# Side-chain changes in a minibinder against an Actinomadura helix-turn-helix protein

## The starting interface

The starting design is a 90-residue helical minibinder, and its target is a helix-turn-helix protein from Actinomadura, possibly one domain of a larger chain. Every structure and outcome described here is a prediction, with no binding measurements behind it.

Target sequence: MSVRESIDPASSLWAWLAFDLWFYRTQRGLSLAQTALIVHVTRATVSNWEAGRLRPRDVYMKRLDEAWNTGGHFERLYMFACSGHDPDW

Starting design: SEAIKIVKKLLKAAKNPKKFKKHVKDIIKLKELLNNDEELAKEARKIVEEHGKEFAKKKGQVAFNYLFLLSIVGGPEALAKELEKREAAQ

The predicted pose of the binder on its target:
């Protein structure tokens, strides 16, 4: 779990997104592989998303929002992160 | 309660322009505590929102810290409402 605890979710919107991916996944008791099946990517891709090594695309954020019933949360964070408003709010 | 103590600690930390890095374990614990207790989550959200005016004119990392904490205690709905409020005020 040290990788999770090493990510500062307040460092950027991309870091916040990575943290929330990990937290919402673990909250539901899902493995990386199970999450990969839900959104049709590889386990390695989900691992890279949660570590902040890879930025997910909007299509996968929409799939997570639908699968996890988050009210559009992941898509919203994605759109803000892409806009470059990190920490300029 | 443990959750409320953590919320107050994080609110104090949020006023500092530094990131939440050393508080990540507290953040994780808070999310876990609130996920299982809807009444406690409502109380935590109320406390954070009561500090909203204090943070309303803040920018940069302090604003980010507050918004992140609000999302922890109130979830996606609370965050969305606050973002809409801030956009309307611009």
């Amino acid at each position: 779990m040290s990788v999770r605890e090493s990510i500062d979710p307040a460092s950027s919107l991309w870091a916040w997104l990575a943290f929330d991916l990990w937290f919402y996944r673990t909250q539901r008791g899902l493995s990386l592989a199970q999450t990969a099946l839900i959104v049709h990517v590889t386990r390695a891709t989900v691992s890279n998303w949660e570590a902040g090594r890879l930025r997910p695309r909007d299509v996968y954020m929409k799939r997570l929002d639908e699968a996890w019933n988050t009210g559009g949360h992941f898509e919203r964070l994605y759109m803000f992160a892409c806009s470059g408003h990190d920490p300029d709010w | 309660s443990e959750a409320i103590k953590i919320v107050k600690k994080l609110l104090k930390a949020a006023k500092n322009p530094k990131k939440f890095k050393k508080h990540v374990k507290d953040i994780i614990k808070l999310k876990e505590l609130l996920n299982n207790d809807e009444e406690l989550a409502k109380e935590a959200r109320k406390i954070v929102e009561e500090h909203g005016k204090e943070f309303a004119k803040k920018k940069g990392q302090v604003a980010f810290n507050y918004l992140f904490l609000l999302s922890i205690v109130g979830g996606p709905e609370a965050l969305a409402k606050e973002l809409e409020k801030r956009e309307a005020a611009q």

The binder's helix 2 lies along the target's Glu5, Phe19, Trp22 and Phe23. Helix 4 covers the target's loop around Pro9 and Ala10 and reaches Trp16, Pro87 and Trp89, while helix 5 meets Trp16, His73 and Phe80. The interface is largely hydrophobic, with scattered polar links.

Each variant makes one change to the binder and is compared with the incumbent, the best design so far.

## Helix 2

The first variant has leucine in place of Ile28, which rests against the target's Glu5, Phe19 and Trp22. Predicted binding is much weaker, and the model cannot place the binder reliably. The two residues are isomers, so leucine's different branching may fit poorly beside these rings.

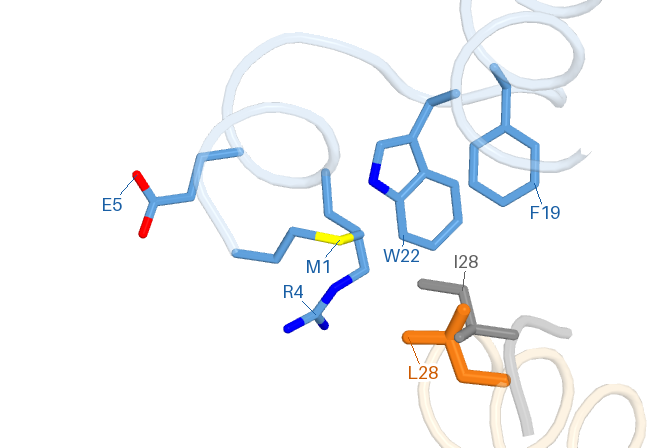
Leucine in place of Ile28 near the target's Glu5, Phe19 and Trp22, with the old side chain gray, the new one orange and the target blue. In every panel, a dashed line is a polar contact in that particular model; the text counts only contacts that most of the models share.

Arginine in place of Lys31 alters a residue that forms a salt bridge with the target's Asp20 and touches Phe23. The variant ranks lower. Arginine leaves Asp20, lies along the target's Trp22, Phe23 and Gln27, and hydrogen-bonds to Thr26 and the Phe23 backbone. The binder's Ser71 also loses the target's Trp16, so the new contacts may come at the cost of fit elsewhere.

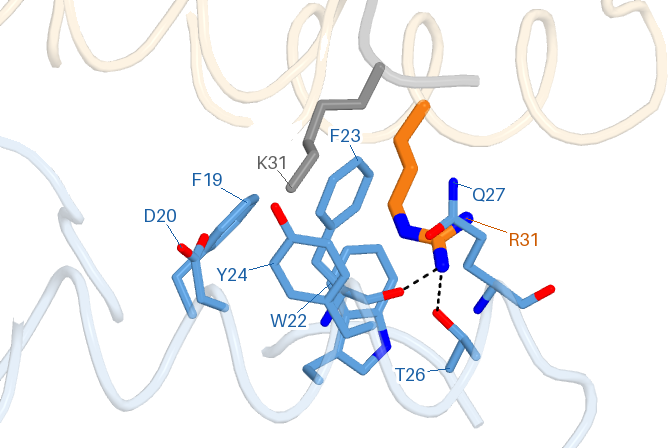
Arginine in place of Lys31, with the target's Asp20, Trp22, Phe23, Thr26 and Gln27.

## Helices 4 and 5

Valine in place of Leu79 shortens a side chain that leans on the target's Trp16. Predicted affinity falls sharply, and no dependable binding mode emerges. Valine probably cannot reach the indole ring, and it is also less suited to a helix.

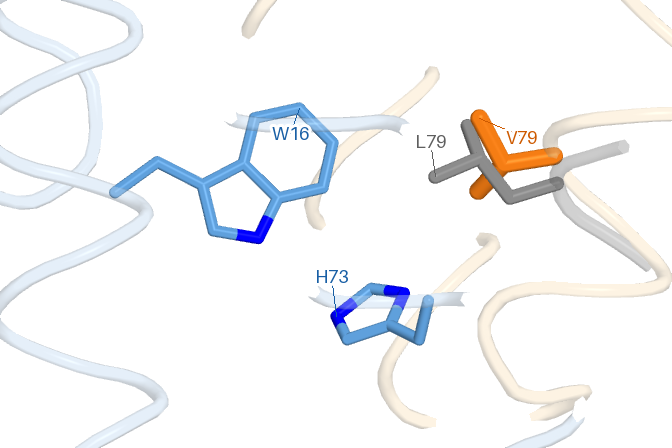
Valine in place of Leu79, laid onto the earlier design's pose beside the target's Trp16 and His73.

The next change is leucine in place of Phe68, whose ring contacts the target's Pro9, Trp16 and Phe19. Predicted binding is stronger, and this variant becomes the incumbent. Leucine keeps Pro9 and Trp16 and trades Phe19 for Ala10. Elsewhere, the binder's Glu32 gains a salt bridge with the target's Arg4, while its Lys19 and Lys21 release the target's loop. A smaller hydrophobic group may let the helices settle more comfortably.

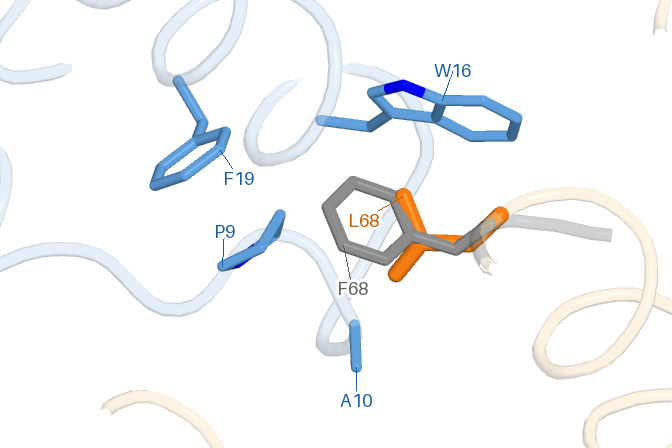
Leucine in place of Phe68, among the target's Pro9, Ala10, Trp16 and Phe19.

Threonine in place of Leu83 changes the residue lying against the target's Phe80. By the model, this variant is far less likely to bind, and its placement is uncertain. A short, polar side chain is presumably a poor partner for that ring.

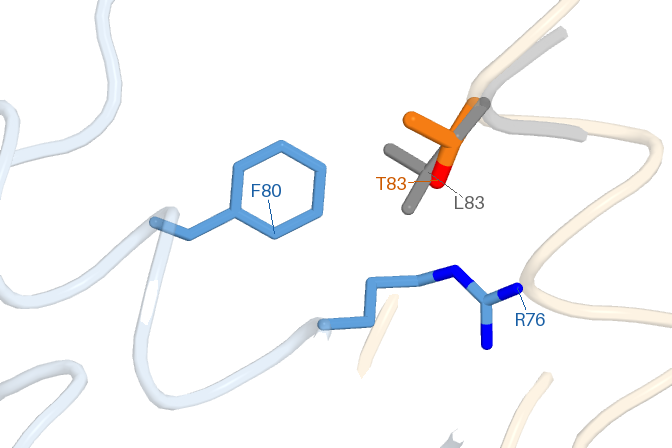
Threonine in place of Leu83, laid onto the earlier design's pose near the target's Arg76 and Phe80.

## The binder's loops

Asparagine in place of Phe20 replaces a loop residue that touches the target's Ala10. The change is predicted to improve binding and is carried forward, so the incumbent now holds Asn20 and Leu68. Asparagine has no lasting contact with the target. The binder's Lys31 meanwhile leaves the target's Asp20 and Phe19 for Trp22 and a hydrogen bond to Thr26. The benefit may be indirect, through loop shape or the removal of an exposed ring, but the contacts do not establish this.

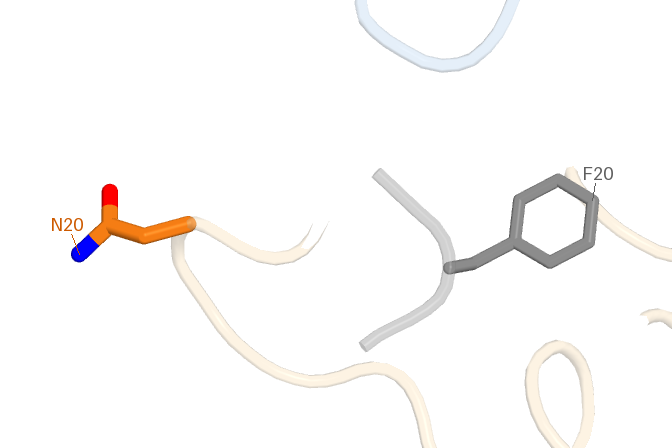
Asparagine in place of Phe20, with the old binder laid onto the new pose and no target residue near enough to draw.

Alanine in place of Gly75 adds a methyl group just before helix 5, where the backbone grazes the target's Tyr24. This variant ranks far lower. Alanine finds no consistent partner, and the neighboring Pro76 loses the target's Tyr24 and Thr70. The turn may need a backbone shape that glycine adopts more easily.

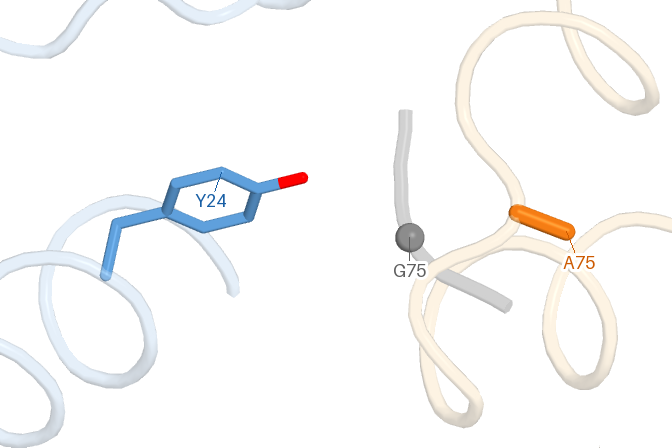
Alanine in place of Gly75, near the target's Tyr24.

## The aromatic surface and its rim

Arginine in place of Lys31 returns on the current incumbent, where the lysine touches the target's Trp22 and Phe23 and hydrogen-bonds to Thr26. Predicted affinity is about the same, and the incumbent stays. Here arginine contacts Phe19 and Phe23 and forms a salt bridge with Asp20, apparently an even exchange. The same change can thus fare differently as the surrounding design shifts.

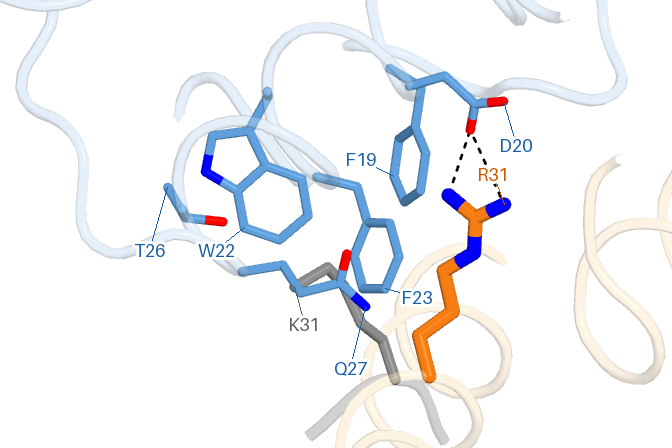
Arginine in place of Lys31, near the target's Phe19, Asp20, Phe23 and Thr26.

Isoleucine in place of Phe64 removes a ring that spans the target's Ala10, Ser12, Leu13, Trp16, Pro87 and Trp89. Predicted binding is weaker. Isoleucine retains only Leu13. The binder's Leu67 picks up the target's Trp16 and Phe80, but this does not seem to replace the ring's broad coverage.

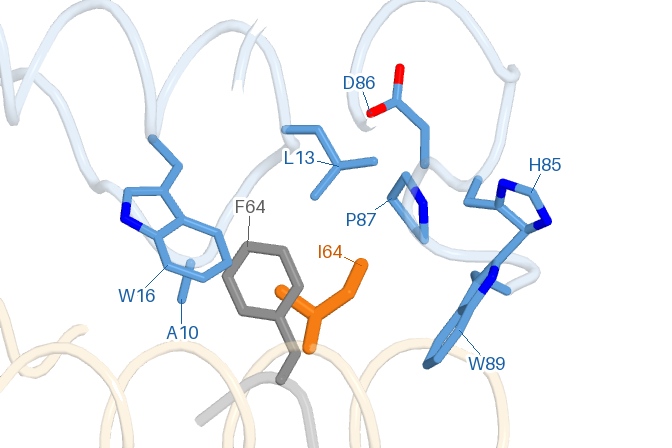
Isoleucine in place of Phe64, with the target's Leu13, Trp16, Pro87 and Trp89.

Leucine in place of Ala80 enlarges a helix 5 residue that only skims the target's Arg76. The change is predicted to impair binding severely. Leucine does lie against Arg76, but the binder's Val24 loses the target's Pro9, and its Lys31 swaps Trp22 and Thr26 for Phe19 and Asp20. Added bulk at this edge may shift the binder as a whole.

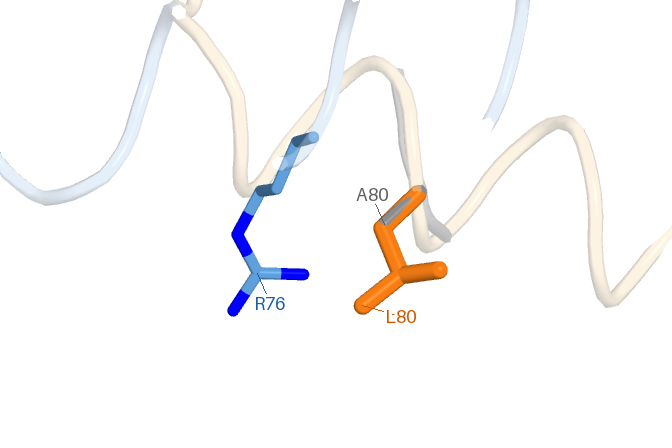
Leucine in place of Ala80 beside the target's Arg76, with the old binder laid onto the new pose.

Leucine in place of Phe64 puts another aliphatic group in the pocket between the target's Ala10, Trp16 and Trp89. Predicted affinity falls. Leucine reaches just Ala10 and Ser12, which suggests that hydrophobicity alone cannot stand in for the ring's size and flat shape.

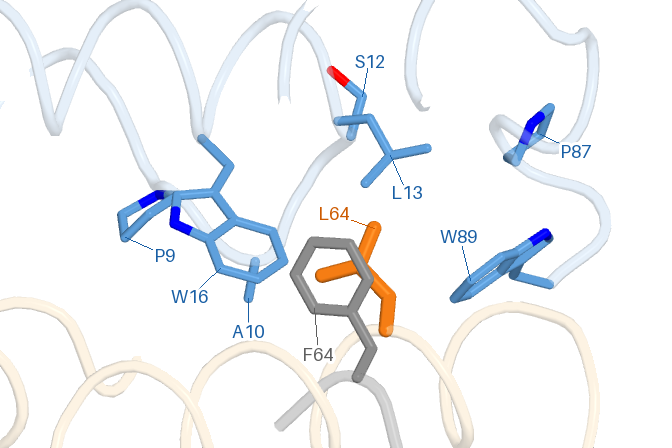
Leucine in place of Phe64, with the target's Ala10, Ser12, Trp16 and Trp89.

Asparagine in place of Ala80 brings a polar group to the marginal contact with the target's Arg76. The variant ranks lower, though the drop is smaller than with leucine. Asparagine touches Arg76 and hydrogen-bonds to it, yet helix 2 loses contacts with the target's Arg4, Pro9 and Trp22. An exposed hydrogen bond competes with water and probably gains too little to pay for the larger side chain.

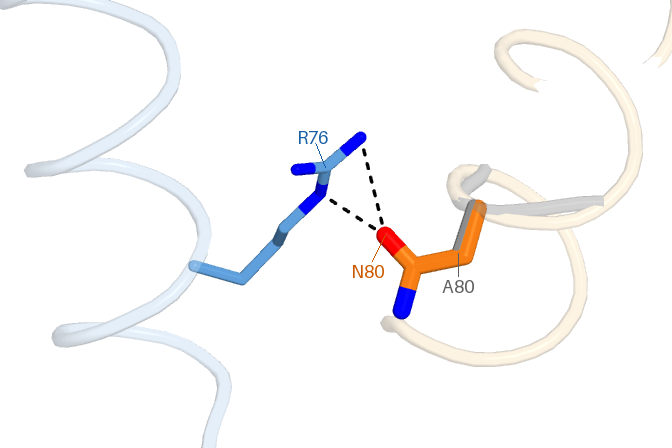
Asparagine in place of Ala80 beside the target's Arg76, with the old binder laid onto the new pose.

Lysine in place of Ile28 introduces a charge where isoleucine now meets the target's Arg4, Phe19 and Trp22. Predicted binding is essentially unchanged, and isoleucine is retained. Lysine keeps both aromatic contacts and hydrogen-bonds to the target's Ser6. Its flexible, unbranched chain may follow the rings in a way that leucine, tested on the starting design, cannot.

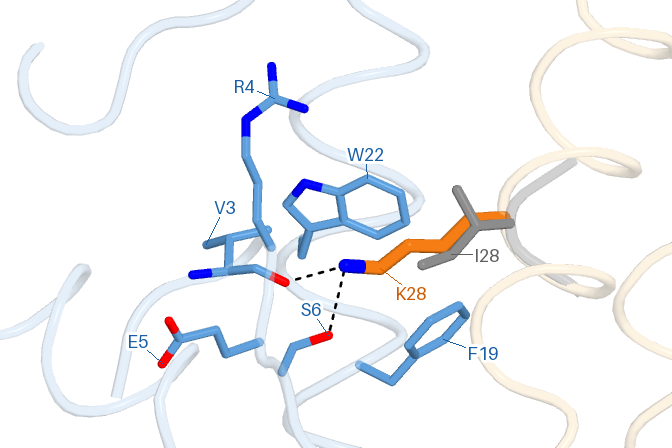
Lysine in place of Ile28, with the target's Arg4, Ser6, Phe19 and Trp22.

## Helices 4 and 2 around Trp16 and Phe23

Alanine in place of Ser71 removes a hydroxyl that sits just within reach of the target's Trp16, Asp20, Tyr24 and His73. Computed binding is much weaker. Alanine rests on Trp16, while helix 2 gives up contacts with the target's Arg4, Pro9 and Trp22. The hydroxyl may suit its partly polar surroundings, although the contacts do not explain so large a loss.

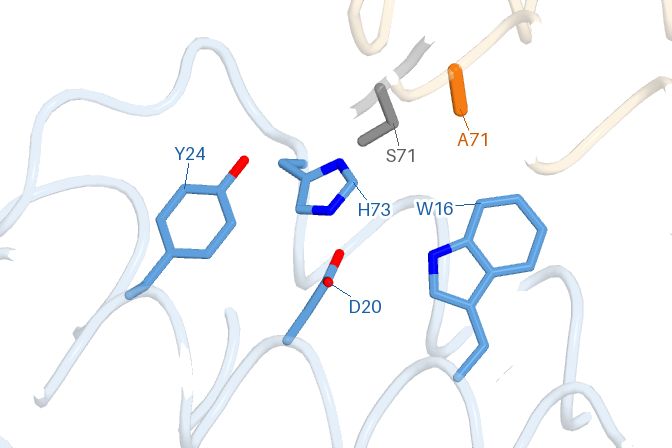
Alanine in place of Ser71, among the target's Trp16, Asp20, Tyr24 and His73.

Methionine in place of Lys31 takes the charge from the residue that meets the target's Trp22, Phe23 and Thr26. The variant ranks about level with the incumbent and is not adopted. Methionine lies against Phe19 and Phe23 with no polar link, suggesting that a long chain over Phe23 supplies much of this position's value.

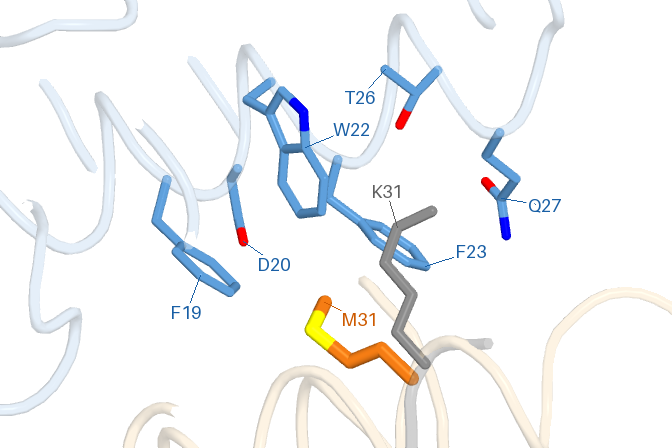
Methionine in place of Lys31, with the target's Phe19, Trp22, Phe23 and Thr26.

Proline in place of Phe64 changes both the helix 4 backbone and the side chain that bridges the target's Ala10, Trp16 and Trp89. Predicted affinity falls steeply. Proline touches only Trp89, and the binder's Gln61 loses its hydrogen bond to the target's Ala10 backbone. Helix distortion probably compounds the loss of the ring.

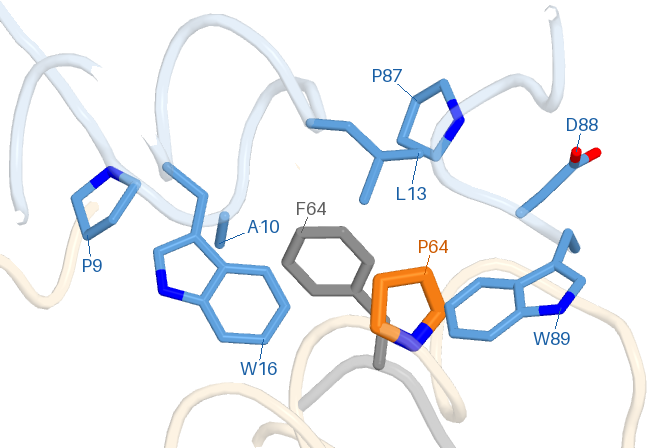
Proline in place of Phe64, with the target's Ala10, Leu13, Trp16 and Trp89.

Lysine in place of Ser71 sets a long, charged chain where serine lightly brushes the target's Trp16, Asp20, Tyr24 and His73. The model rates this variant far less likely to bind and finds no trustworthy arrangement of the complex. Although Asp20 offers an opposite charge, the space is probably too tight for lysine.

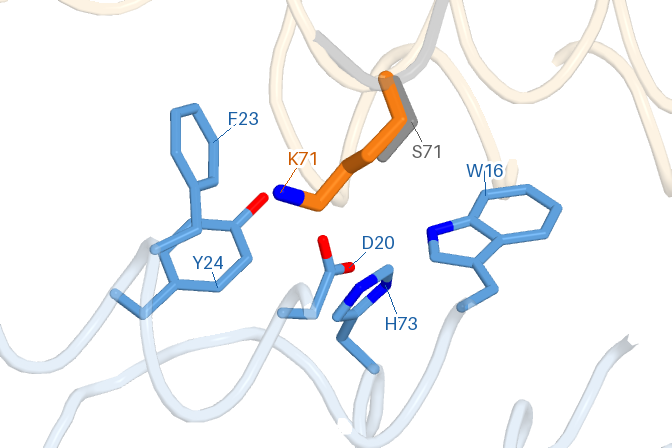
Lysine in place of Ser71, laid onto the earlier design's pose near the target's Trp16, Asp20, Tyr24 and His73.

Phenylalanine in place of Leu68 restores the original residue where leucine touches the target's Pro9, Ala10 and Trp16. The variant ranks far lower, and leucine stays. The ring again takes Phe19 instead of Ala10, while the binder's Val24 loses the target's Pro9 and its Lys31 loses the hydrogen bond to Thr26. The smaller residue appears to fit better with either Phe20 or Asn20 in the binder's loop.

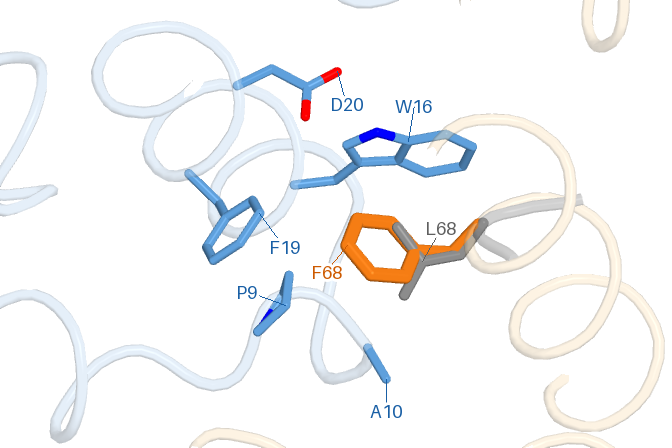
Phenylalanine in place of Leu68, among the target's Pro9, Ala10, Trp16 and Phe19.

## What the target wants from a binder

The best design overall has leucine in place of Phe68 and asparagine in place of Phe20. Its predicted binding is much stronger than that of the starting design, and its interface is modelled with confidence.

Final design: SEAIKIVKKLLKAAKNPKKNKKHVKDIIKLKELLNNDEELAKEARKIVEEHGKEFAKKKGQVAFNYLLLLSIVGGPEALAKELEKREAAQ

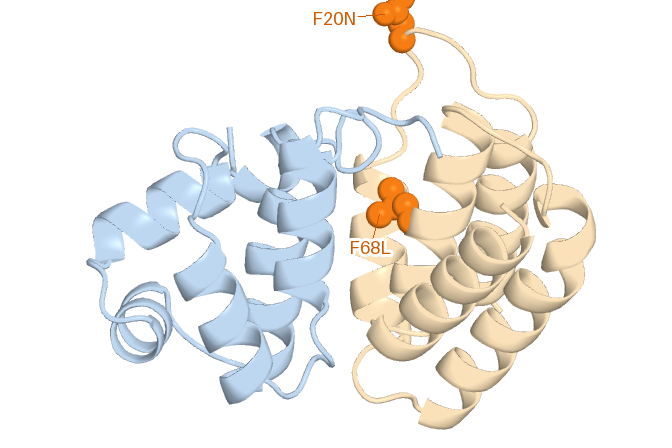
The final complex, with the target pale blue, the binder pale orange and the side chains that differ from the start as orange spheres.

The predictions favor closely fitted hydrophobic side chains around the target's Trp16. The binder's position 64 prefers an aromatic ring that reaches from the target's Ala10 to Trp89, whereas position 68 prefers the smaller leucine. Leu79 and Leu83 supply nonpolar reach to the target's Trp16 and Phe80. The binder's Gln61 hydrogen bond, and its Leu67 and Pro76 contacts, also belong to this interface but remain untested.

Helix 2 covers the target's Phe19, Trp22 and Phe23 with more latitude. In the final design, the binder's position 28 accepts isoleucine or lysine, and position 31 accepts lysine, arginine or methionine, although leucine at 28 and arginine at 31 both rank lower in the starting design.

At the margins, the predictions favor keeping the binder's Ser71, Gly75 and Ala80, with polar asparagine at loop position 20. They argue against shortening the helix 5 leucines, putting proline at position 64, removing the Ser71 hydroxyl, or enlarging these small residues to gain a contact. A new hydrogen bond or salt bridge does not by itself raise predicted affinity against this target.